Near one edge of the target's binding site, a methionine sits in a loop directly after a glutamate and just ahead of an alanine and a proline. It offers a binder a greasy side chain with a negative charge beside it. The target is a transcobalamin-like C-terminal domain-containing protein from Bacilli, and the binder is a nanobody. Everything said here about structure or binding comes from computed predictions; none of it has been measured at the bench.

Target: MKKWLFLMSASATLVACGTEATETAESINQANDLIEVTINVAVDGETIEDGSITSNVEEDAVLFDVMEASFDVEDEDGFITAINGYEQDEDANKYWLFDLNGEMAPVGAQDLELSDGDVVDFNLEELE
Starting binder: EVQLVESGGGLVQAGGSLRLSCVASGIELNKYLMAWYRQPPGNERDWVATITEDETKYADSVKGRFTVSRDNAKNTLYLQMNSLEPEDTATYYCWDEIRNIWGQGTLVTVSS

The predicted pose of the binder on its target:
Amino acid sequence: MKKWLFLMSASATLVACGTEATETAESINQANDLIEVTINVAVDGETIEDGSITSNVEEDAVLFDVMEASFDVEDEDGFITAINGYEQDEDANKYWLFDLNGEMAPVGAQDLELSDGDVVDFNLEELE
Amino acid sequence: EVQLVESGGGLVQAGGSLRLSCVASGIELNKYLMAWYRQPPGNERDWVATITEDETKYADSVKGRFTVSRDNAKNTLYLQMNSLEPEDTATYYCWDEIRNIWGQGTLVTVSS
Repeated sequence: MKKWLFLMSASATLVACGTEATETAESINQANDLIEVTINVAVDGETIEDGSITSNVEEDAVLFDVMEASFDVEDEDGFITAINGYEQDEDANKYWLFDLNGEMAPVGAQDLELSDGDVVDFNLEELE
Repeated sequence: EVQLVESGGGLVQAGGSLRLSCVASGIELNKYLMAWYRQPPGNERDWVATITEDETKYADSVKGRFTVSRDNAKNTLYLQMNSLEPEDTATYYCWDEIRNIWGQGTLVTVSS
């Protein structure tokens, strides 16, 4: 009986299972190094195309950096002025506002450190 | 012309107090999100305090010593600074966080 048949069968099976399991385990190693955050982007209360993401980021990641990595962001020295081509409009009194876990955030996106399970909601809306 | 103008800075001995004012002109003071930041000499700008419609929040370094408030009738934001320390020496700025409007700053120097 040819010896390589036993080796090929065992190797192929182990490689396929090991590779898939290893990549999955490594990409979901969140308990030690990564946190999960959810970001939703809306205009006038309606979520935009590609506007909702769940991202795995480093512990204490800064919101502004996550936004730059996740969306097409324009800013003025860390102040967000456009997201995915939707620009604020000063003449219409429309600005990007964001909430952290359902409450208005006390600091700008450049100063906000994120925690595991945080939900951030951006909305381009007219101020009253 | 829209602007925020800070005043009330100066030289004060450690343990002293100052009250800073930030007057909005050309616009009404933002009733939702106004903040104070400071920039120590040669350093980055640091968050100090924020006032929302119903709440105030403070950086740990100033909690219990500084109080942010506003008087919408006077179109003015305030920062009351008590028990000042040399580490509080900085240029203090008010910020309309929603409209991204900064004041010009007022210098506070705390001597030991």

Numbering runs sequentially along each chain as shown. That methionine is Met104 of the target, between Glu103 and Ala105. Around it lie Leu97, Phe98 and Asp99 on a strand, Pro106 and Val107 further along the loop, and Tyr95, Phe79 and Leu127. In the starting binder, Leu33 in CDR1 packs against Met104, Thr50 in CDR2 meets Pro106, and Ile98 in CDR3 nestles among Tyr95, Leu97 and Leu127. Each candidate below is compared with the working design, the best so far. Substitutions predicted to improve it are carried forward together; all others are dropped.

Is Y32R/R99I expected to increase the affinity of the binder for the target? No; a decrease is expected. Binder Tyr32, in CDR1, only grazes Met104 and Glu128, while Arg99, in CDR3, lies against target Tyr95. With both replaced, the model finds no placement it trusts, so the new contacts can't be read. Isoleucine is shorter than arginine and uncharged, which may cost the contact with Tyr95.

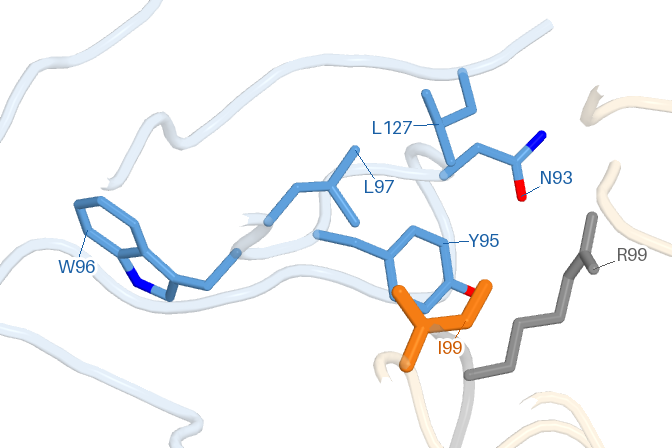
R99I in the binder, old side chain gray and new one orange, with target residues Asn93, Tyr95, Trp96, Leu97 and Leu127 in blue. These views use one predicted model apiece and draw its polar contacts as dashes; the text goes by what most predictions agree on, which may be fewer bonds.

Is L29F/L33Y/T52R harmful or helpful? Harmful, apparently, by the model's prediction. Position 29 in CDR1 touches nothing steadily before or after. Tyr33 leaves Met104 for Leu97 and Leu127. In CDR2, Thr52 has no steady contact, whereas Arg52 forms a salt bridge with Asp99, hydrogen-bonds to the backbone of Phe98 and packs on Met104. Elsewhere, binder Glu97 loses its hydrogen bond to the backbone of Gly108. The contacts gained look favorable, so they don't explain the result.

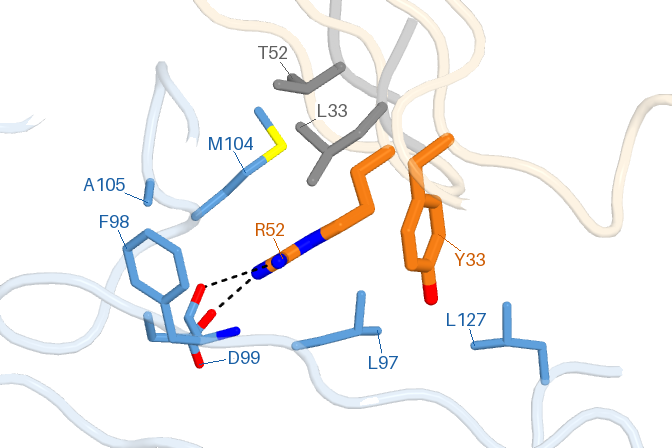
L33Y and T52R in the binder, with target residues Leu97, Phe98, Asp99, Met104, Ala105 and Leu127.

If L29F/T52R/I98L went into the binder, would the complex with the target be more or less stable? More stable, the model predicts, and all three substitutions are carried forward. Arg52 again pairs with Asp99 and covers Met104, a sensible match of opposite charges. Leu98 keeps Tyr95 and Leu127 but gives up Leu97. Tyr32 now packs on Leu127 and Glu128, while Leu33 leaves Met104. Phe29 still touches nothing steadily, and the three changes can't be credited separately.

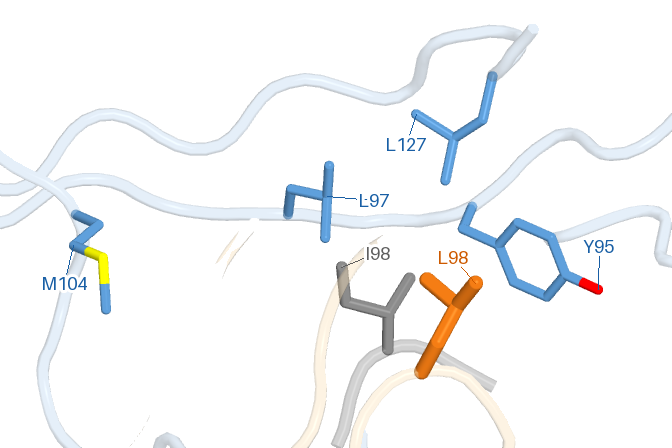
I98L in the binder, with target residues Tyr95, Leu97, Met104 and Leu127.

Is the E97V/R99D variant predicted to strengthen or weaken binding to the target? Predicted to weaken it, and by a large margin. Both positions are in CDR3. Glu97 has only slight contact with Phe79, Val107 and Gly108; Arg99 packs on Tyr95. The variant has no reliable modelled pose. Aspartate is much shorter than arginine and carries the opposite charge, so losing the Tyr95 contact is a plausible cause, though valine's share is unknown.

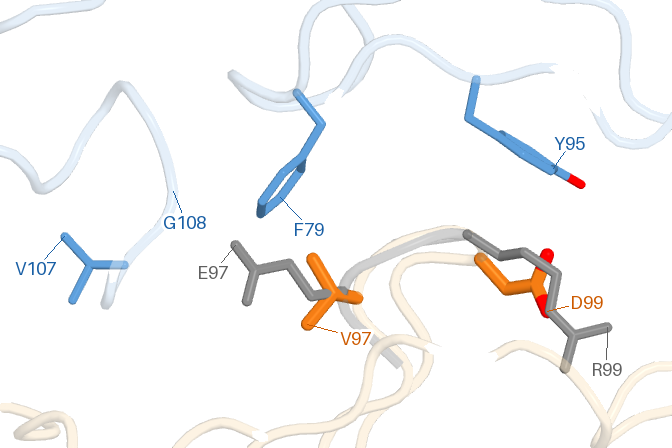
R99D and E97V in the binder, with target residues Phe79, Tyr95, Val107 and Gly108.

Rate Y32F/W95T/L98W: helps, hurts, or neutral? Hurts, and badly, according to the prediction. Tyr32 packs on Leu127 and Glu128 and hydrogen-bonds to the backbone of Glu128; phenylalanine has no hydroxyl to do the same. Trp95, in CDR3, makes only light contact with Gly108, and Leu98 packs on Tyr95 and Leu127. No dependable pose emerges. Tryptophan may simply be too bulky for the space leucine fills at 98.

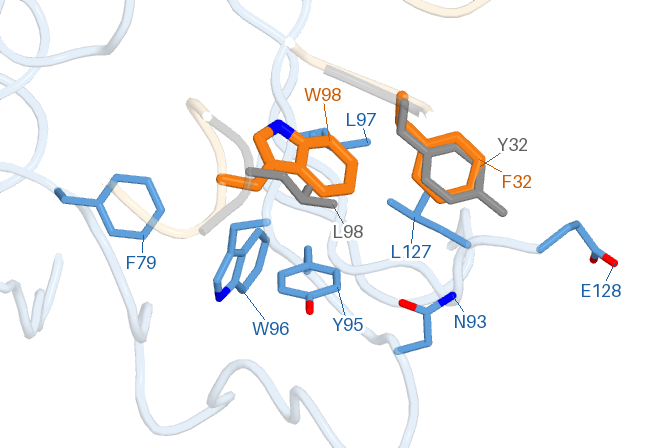
L98W and Y32F in the binder, the variant laid onto the earlier design's pose, with target residues Phe79, Asn93, Tyr95, Trp96, Leu97, Leu127 and Glu128.

Is L33P/E55R/N100R expected to increase the affinity of the binder for the target? No; a decrease is expected. Yet the contacts look richer. Pro33 packs on Leu97, which Leu33 merely brushes. Arg55, in CDR2, keeps Met104 and adds a salt bridge with Asp99; Arg100, in CDR3, keeps Phe79 and pairs with Glu76. But the whole pose shifts, and Leu98 loses Leu127 while Tyr32 loses Glu128. Perhaps the new charge pairs don't repay that disruption.

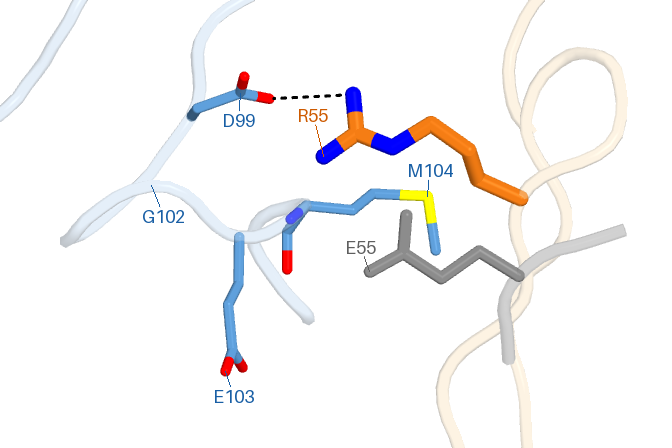
E55R in the binder, with target residues Asp99, Gly102, Glu103 and Met104.

Is Y32N/I51M/K57L harmful or helpful? Harmful, apparently, with a large predicted loss. Lys57, in CDR2, forms a salt bridge with Glu103 and packs on Met104 and Pro106. Its neighbor in the same loop, Ile51, has little contact with Met104, and Tyr32 holds Leu127 and Glu128. The variant's pose is too uncertain to interpret. Leucine has no charge to offer Glu103, which is one likely cost.

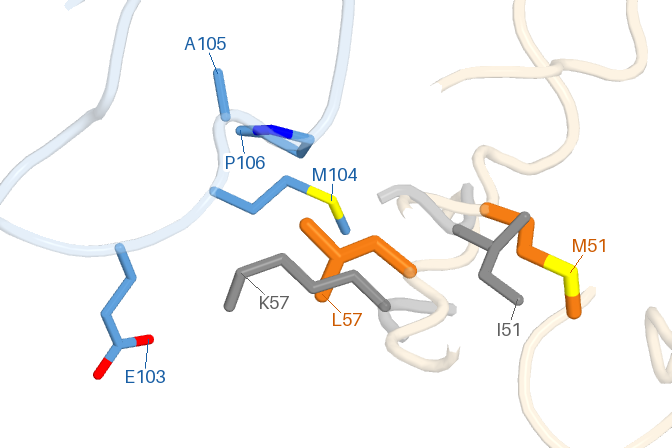
K57L and I51M in the binder, with target residues Glu103, Met104, Ala105 and Pro106.

If R52L/T56I/W95N went into the binder, would the complex with the target be more or less stable? Far less stable, by prediction. Arg52 holds Asp99 through a salt bridge and lies on Met104; Thr56, also in CDR2, and Trp95 make only marginal contacts, with Met104 and Gly108. Again no pose can be trusted. Leucine could still meet Met104 but can't pair with Asp99's charge, a probable part of the loss.

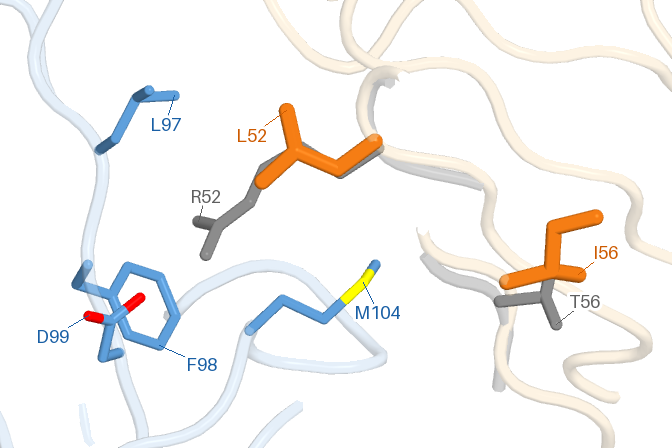
R52L and T56I in the binder, with target residues Leu97, Phe98, Asp99 and Met104.

Is the E28S/E97M variant predicted to strengthen or weaken binding to the target? Predicted to strengthen it, and both substitutions join the working design. Position 28, in CDR1, has no steady contact either way. Glu97 lightly touches Phe79, Val107 and Gly108, whereas Met97 packs properly on Val107; a long nonpolar side chain probably suits that spot better than a charged one. Thr50 regains Pro106 and Glu55 hydrogen-bonds to the backbone of Met104, although Tyr32 lets go of Glu128.

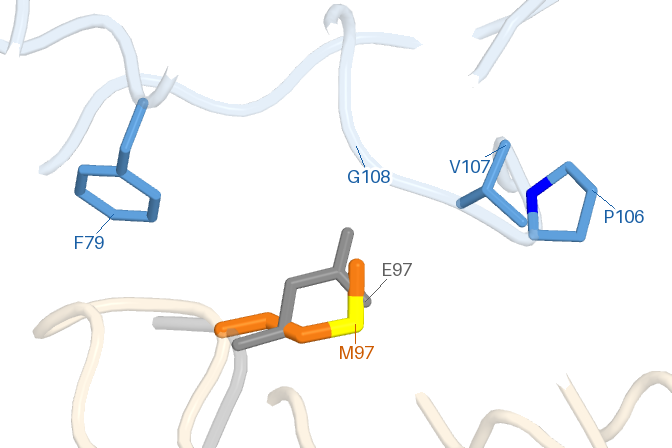
E97M in the binder, with target residues Phe79, Pro106, Val107 and Gly108.

Rate Y32D/R52N: helps, hurts, or neutral? Hurts, with a large predicted drop. Tyr32 now packs on Leu97 and Leu127, but Asp32 barely reaches Leu127. Asn52 stays on Met104 and loses the salt bridge with Asp99, since it has no charge. Trp95 also loses Phe79. Small polar or acidic side chains seem a poor exchange here, though the two effects can't be separated.

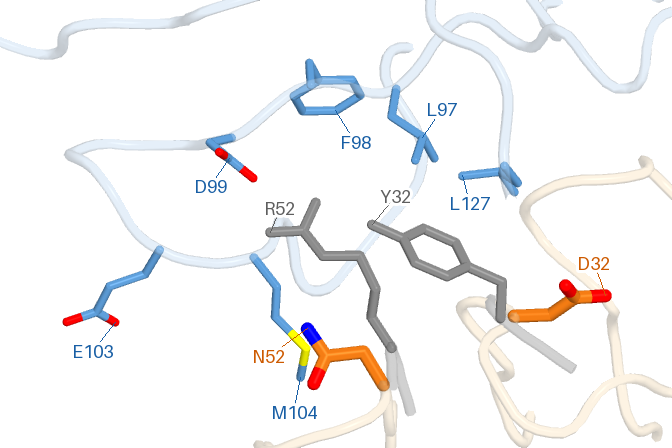
R52N and Y32D in the binder, with target residues Leu97, Phe98, Asp99, Glu103, Met104 and Leu127.

Is Y32F/E55F/L98I expected to increase the affinity of the binder for the target? No; a large decrease is expected. Ile98 keeps Tyr95, Leu97 and Leu127, but Phe32 has no steady contact. Glu55 sits near the like-charged Glu103, yet it packs on Met104 and hydrogen-bonds to its backbone; Phe55 hardly meets Met104 and can't form that bond through its side chain, a likely cost. Arg52's salt bridge with Asp99 disappears too.

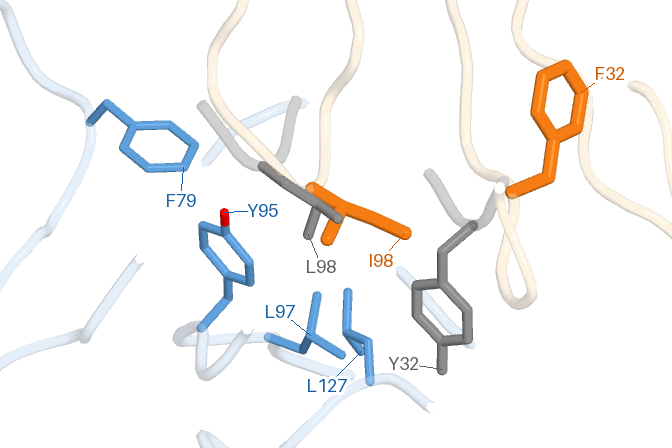
L98I and Y32F in the binder, with target residues Phe79, Tyr95, Leu97 and Leu127.

Is N30D/K31I/L33Y harmful or helpful? Helpful, apparently, in the model's estimate, and all three are carried forward. Positions 30 and 31, in CDR1, have no steady contact before or after. Leu33 barely meets Leu97, while Tyr33 packs on Leu97 and Met104 and hydrogen-bonds to the backbone of Ala105. Tyrosine's mix of aromatic ring and hydroxyl plausibly suits this spot. The same L33Y appeared earlier in a losing set, without the Met104 and Ala105 contacts, so its surroundings seem to matter.

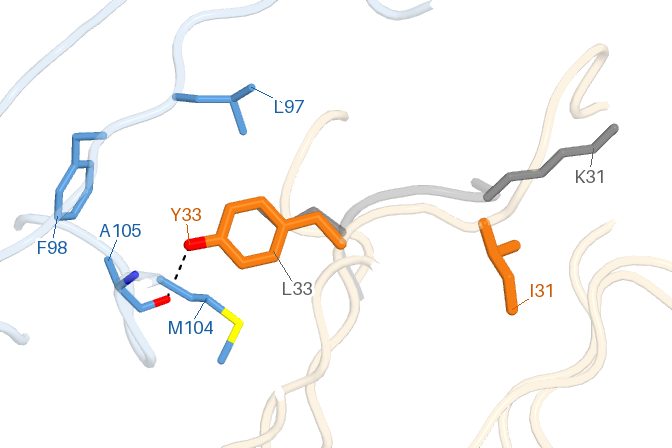
L33Y and K31I in the binder, with target residues Leu97, Phe98, Met104 and Ala105.

If F29Y/K57L went into the binder, would the complex with the target be more or less stable? Less stable, the model predicts. Position 29 remains without steady contact. Leu57 still packs on Met104 and Pro106 but loses Lys57's salt bridge with Glu103 and its hydrogen bond to the backbone of Met104. Tyr33 also leaves Met104 and Ala105. Gains elsewhere, including a hydrogen bond from Tyr37 to Asp111, apparently don't compensate for the missing charge.

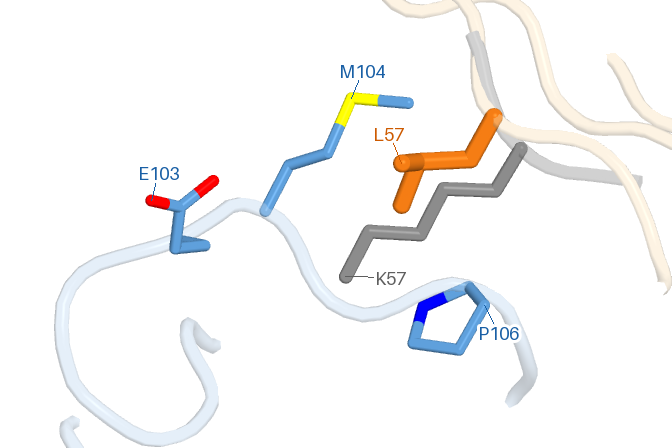
K57L in the binder, with target residues Glu103, Met104 and Pro106.

Is the Y33W/R52S/L98V variant predicted to strengthen or weaken binding to the target? Predicted to weaken it. Trp33 spreads over Leu97, Phe98, Met104 and Ala105 but loses the hydrogen bond to Ala105's backbone. Ser52 only skims Met104 and has no charge for Asp99. Val98, smaller than leucine, loses Leu97, and Arg99 loses a hydrogen bond to Tyr95. The lost salt bridge is a reasonable suspect, not a proven one.

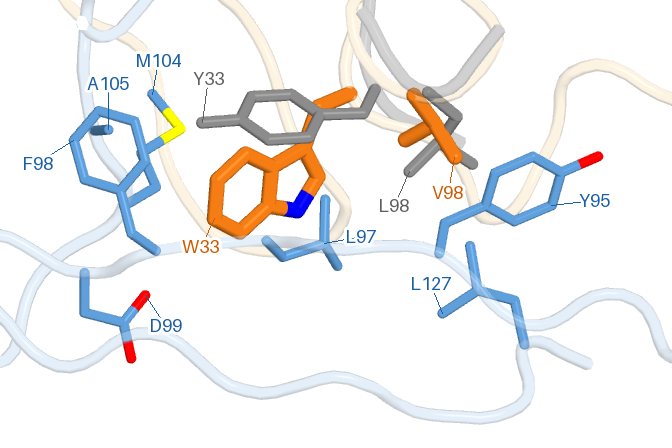
Y33W and L98V in the binder, with target residues Tyr95, Leu97, Phe98, Asp99, Met104, Ala105 and Leu127.

Rate F29W/T50N/K57R: helps, hurts, or neutral? Hurts, with a large predicted loss. Trp29 finds only faint contact with Glu90 and Asn93. Asn50 keeps Met104 but loses Pro106, and its hydrogen bond moves from that residue's backbone to Ala105's. Arg57 keeps the positive charge, yet its salt bridge with Glu103 and its Pro106 contact are gone. Trp47, in the framework, and Met97 both leave Val107. Charge alone, it seems, isn't enough at 57.

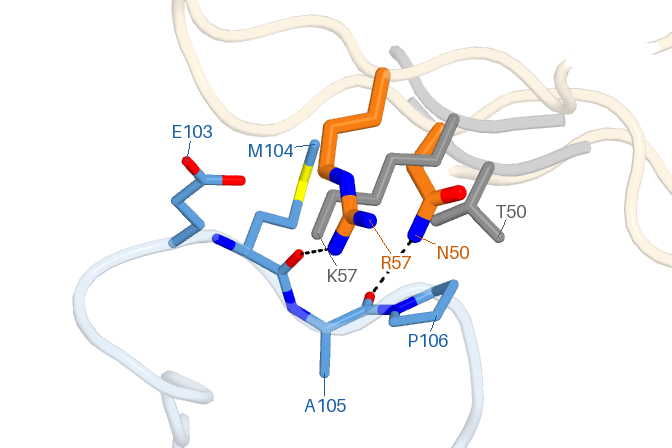
K57R and T50N in the binder, with target residues Glu103, Met104, Ala105 and Pro106.

Is Y33K/T50Y/R52H expected to increase the affinity of the binder for the target? No; a large decrease is expected. Three contact residues change at once: Tyr33 on Leu97 and Met104, Thr50 on Met104 and Pro106, and Arg52 on Asp99 and Met104. The model can't place the result with confidence. Lysine puts a charge where an aromatic ring met nonpolar neighbors, which may contribute.

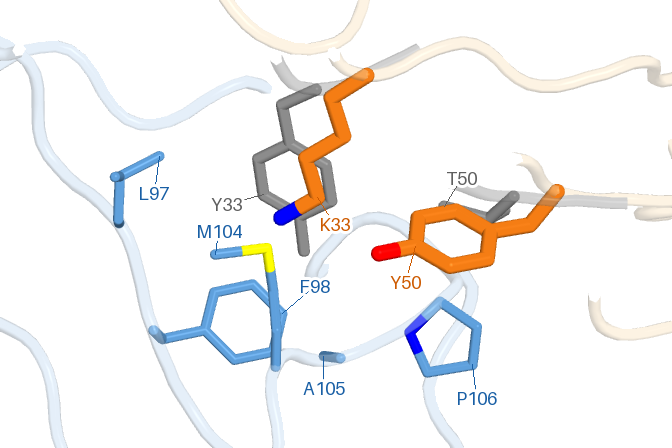
T50Y and Y33K in the binder, with target residues Leu97, Phe98, Met104, Ala105 and Pro106.

Which design is best overall? It is the one carrying L29F/T52R/I98L, E28S/E97M and N30D/K31I/L33Y, predicted to bind far better than the starting binder, with a confidently modelled interface.

Final binder: EVQLVESGGGLVQAGGSLRLSCVASGISFDIYYMAWYRQPPGNERDWVATIREDETKYADSVKGRFTVSRDNAKNTLYLQMNSLEPEDTATYYCWDMLRNIWGQGTLVTVSS

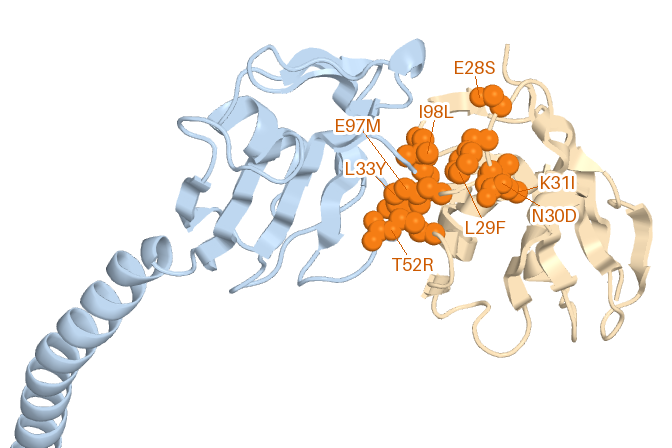
The whole final complex, target pale blue and binder pale orange, with the side chains that differ from the start shown as orange spheres.

What does this target want from a binder? The predictions favor positive charge placed precisely in CDR2: Arg52 for Asp99 and Lys57 for Glu103, both also covering Met104. Every replacement tried at either position loses, even arginine at 57, though always alongside other changes. Beside them, Thr50 and Glu55 hydrogen-bond to the loop's backbone, and their replacements fare no better.

In CDR1, position 33 favors tyrosine in the final setting, and Tyr32 is best left alone. In CDR3, the predictions favor leucine at 98 against Tyr95, Leu97 and Leu127, a long nonpolar methionine at 97 against Val107, and arginine at 99 on Tyr95. What to avoid is trading the charges at 52 and 57 for neutral side chains, putting an acid at 32 or 99, or crowding 98 with tryptophan. These cautions stay tentative, because no substitution was tested alone. The changes at 28 to 31 make no steady contact in the final design, so their share of the predicted gain remains unknown.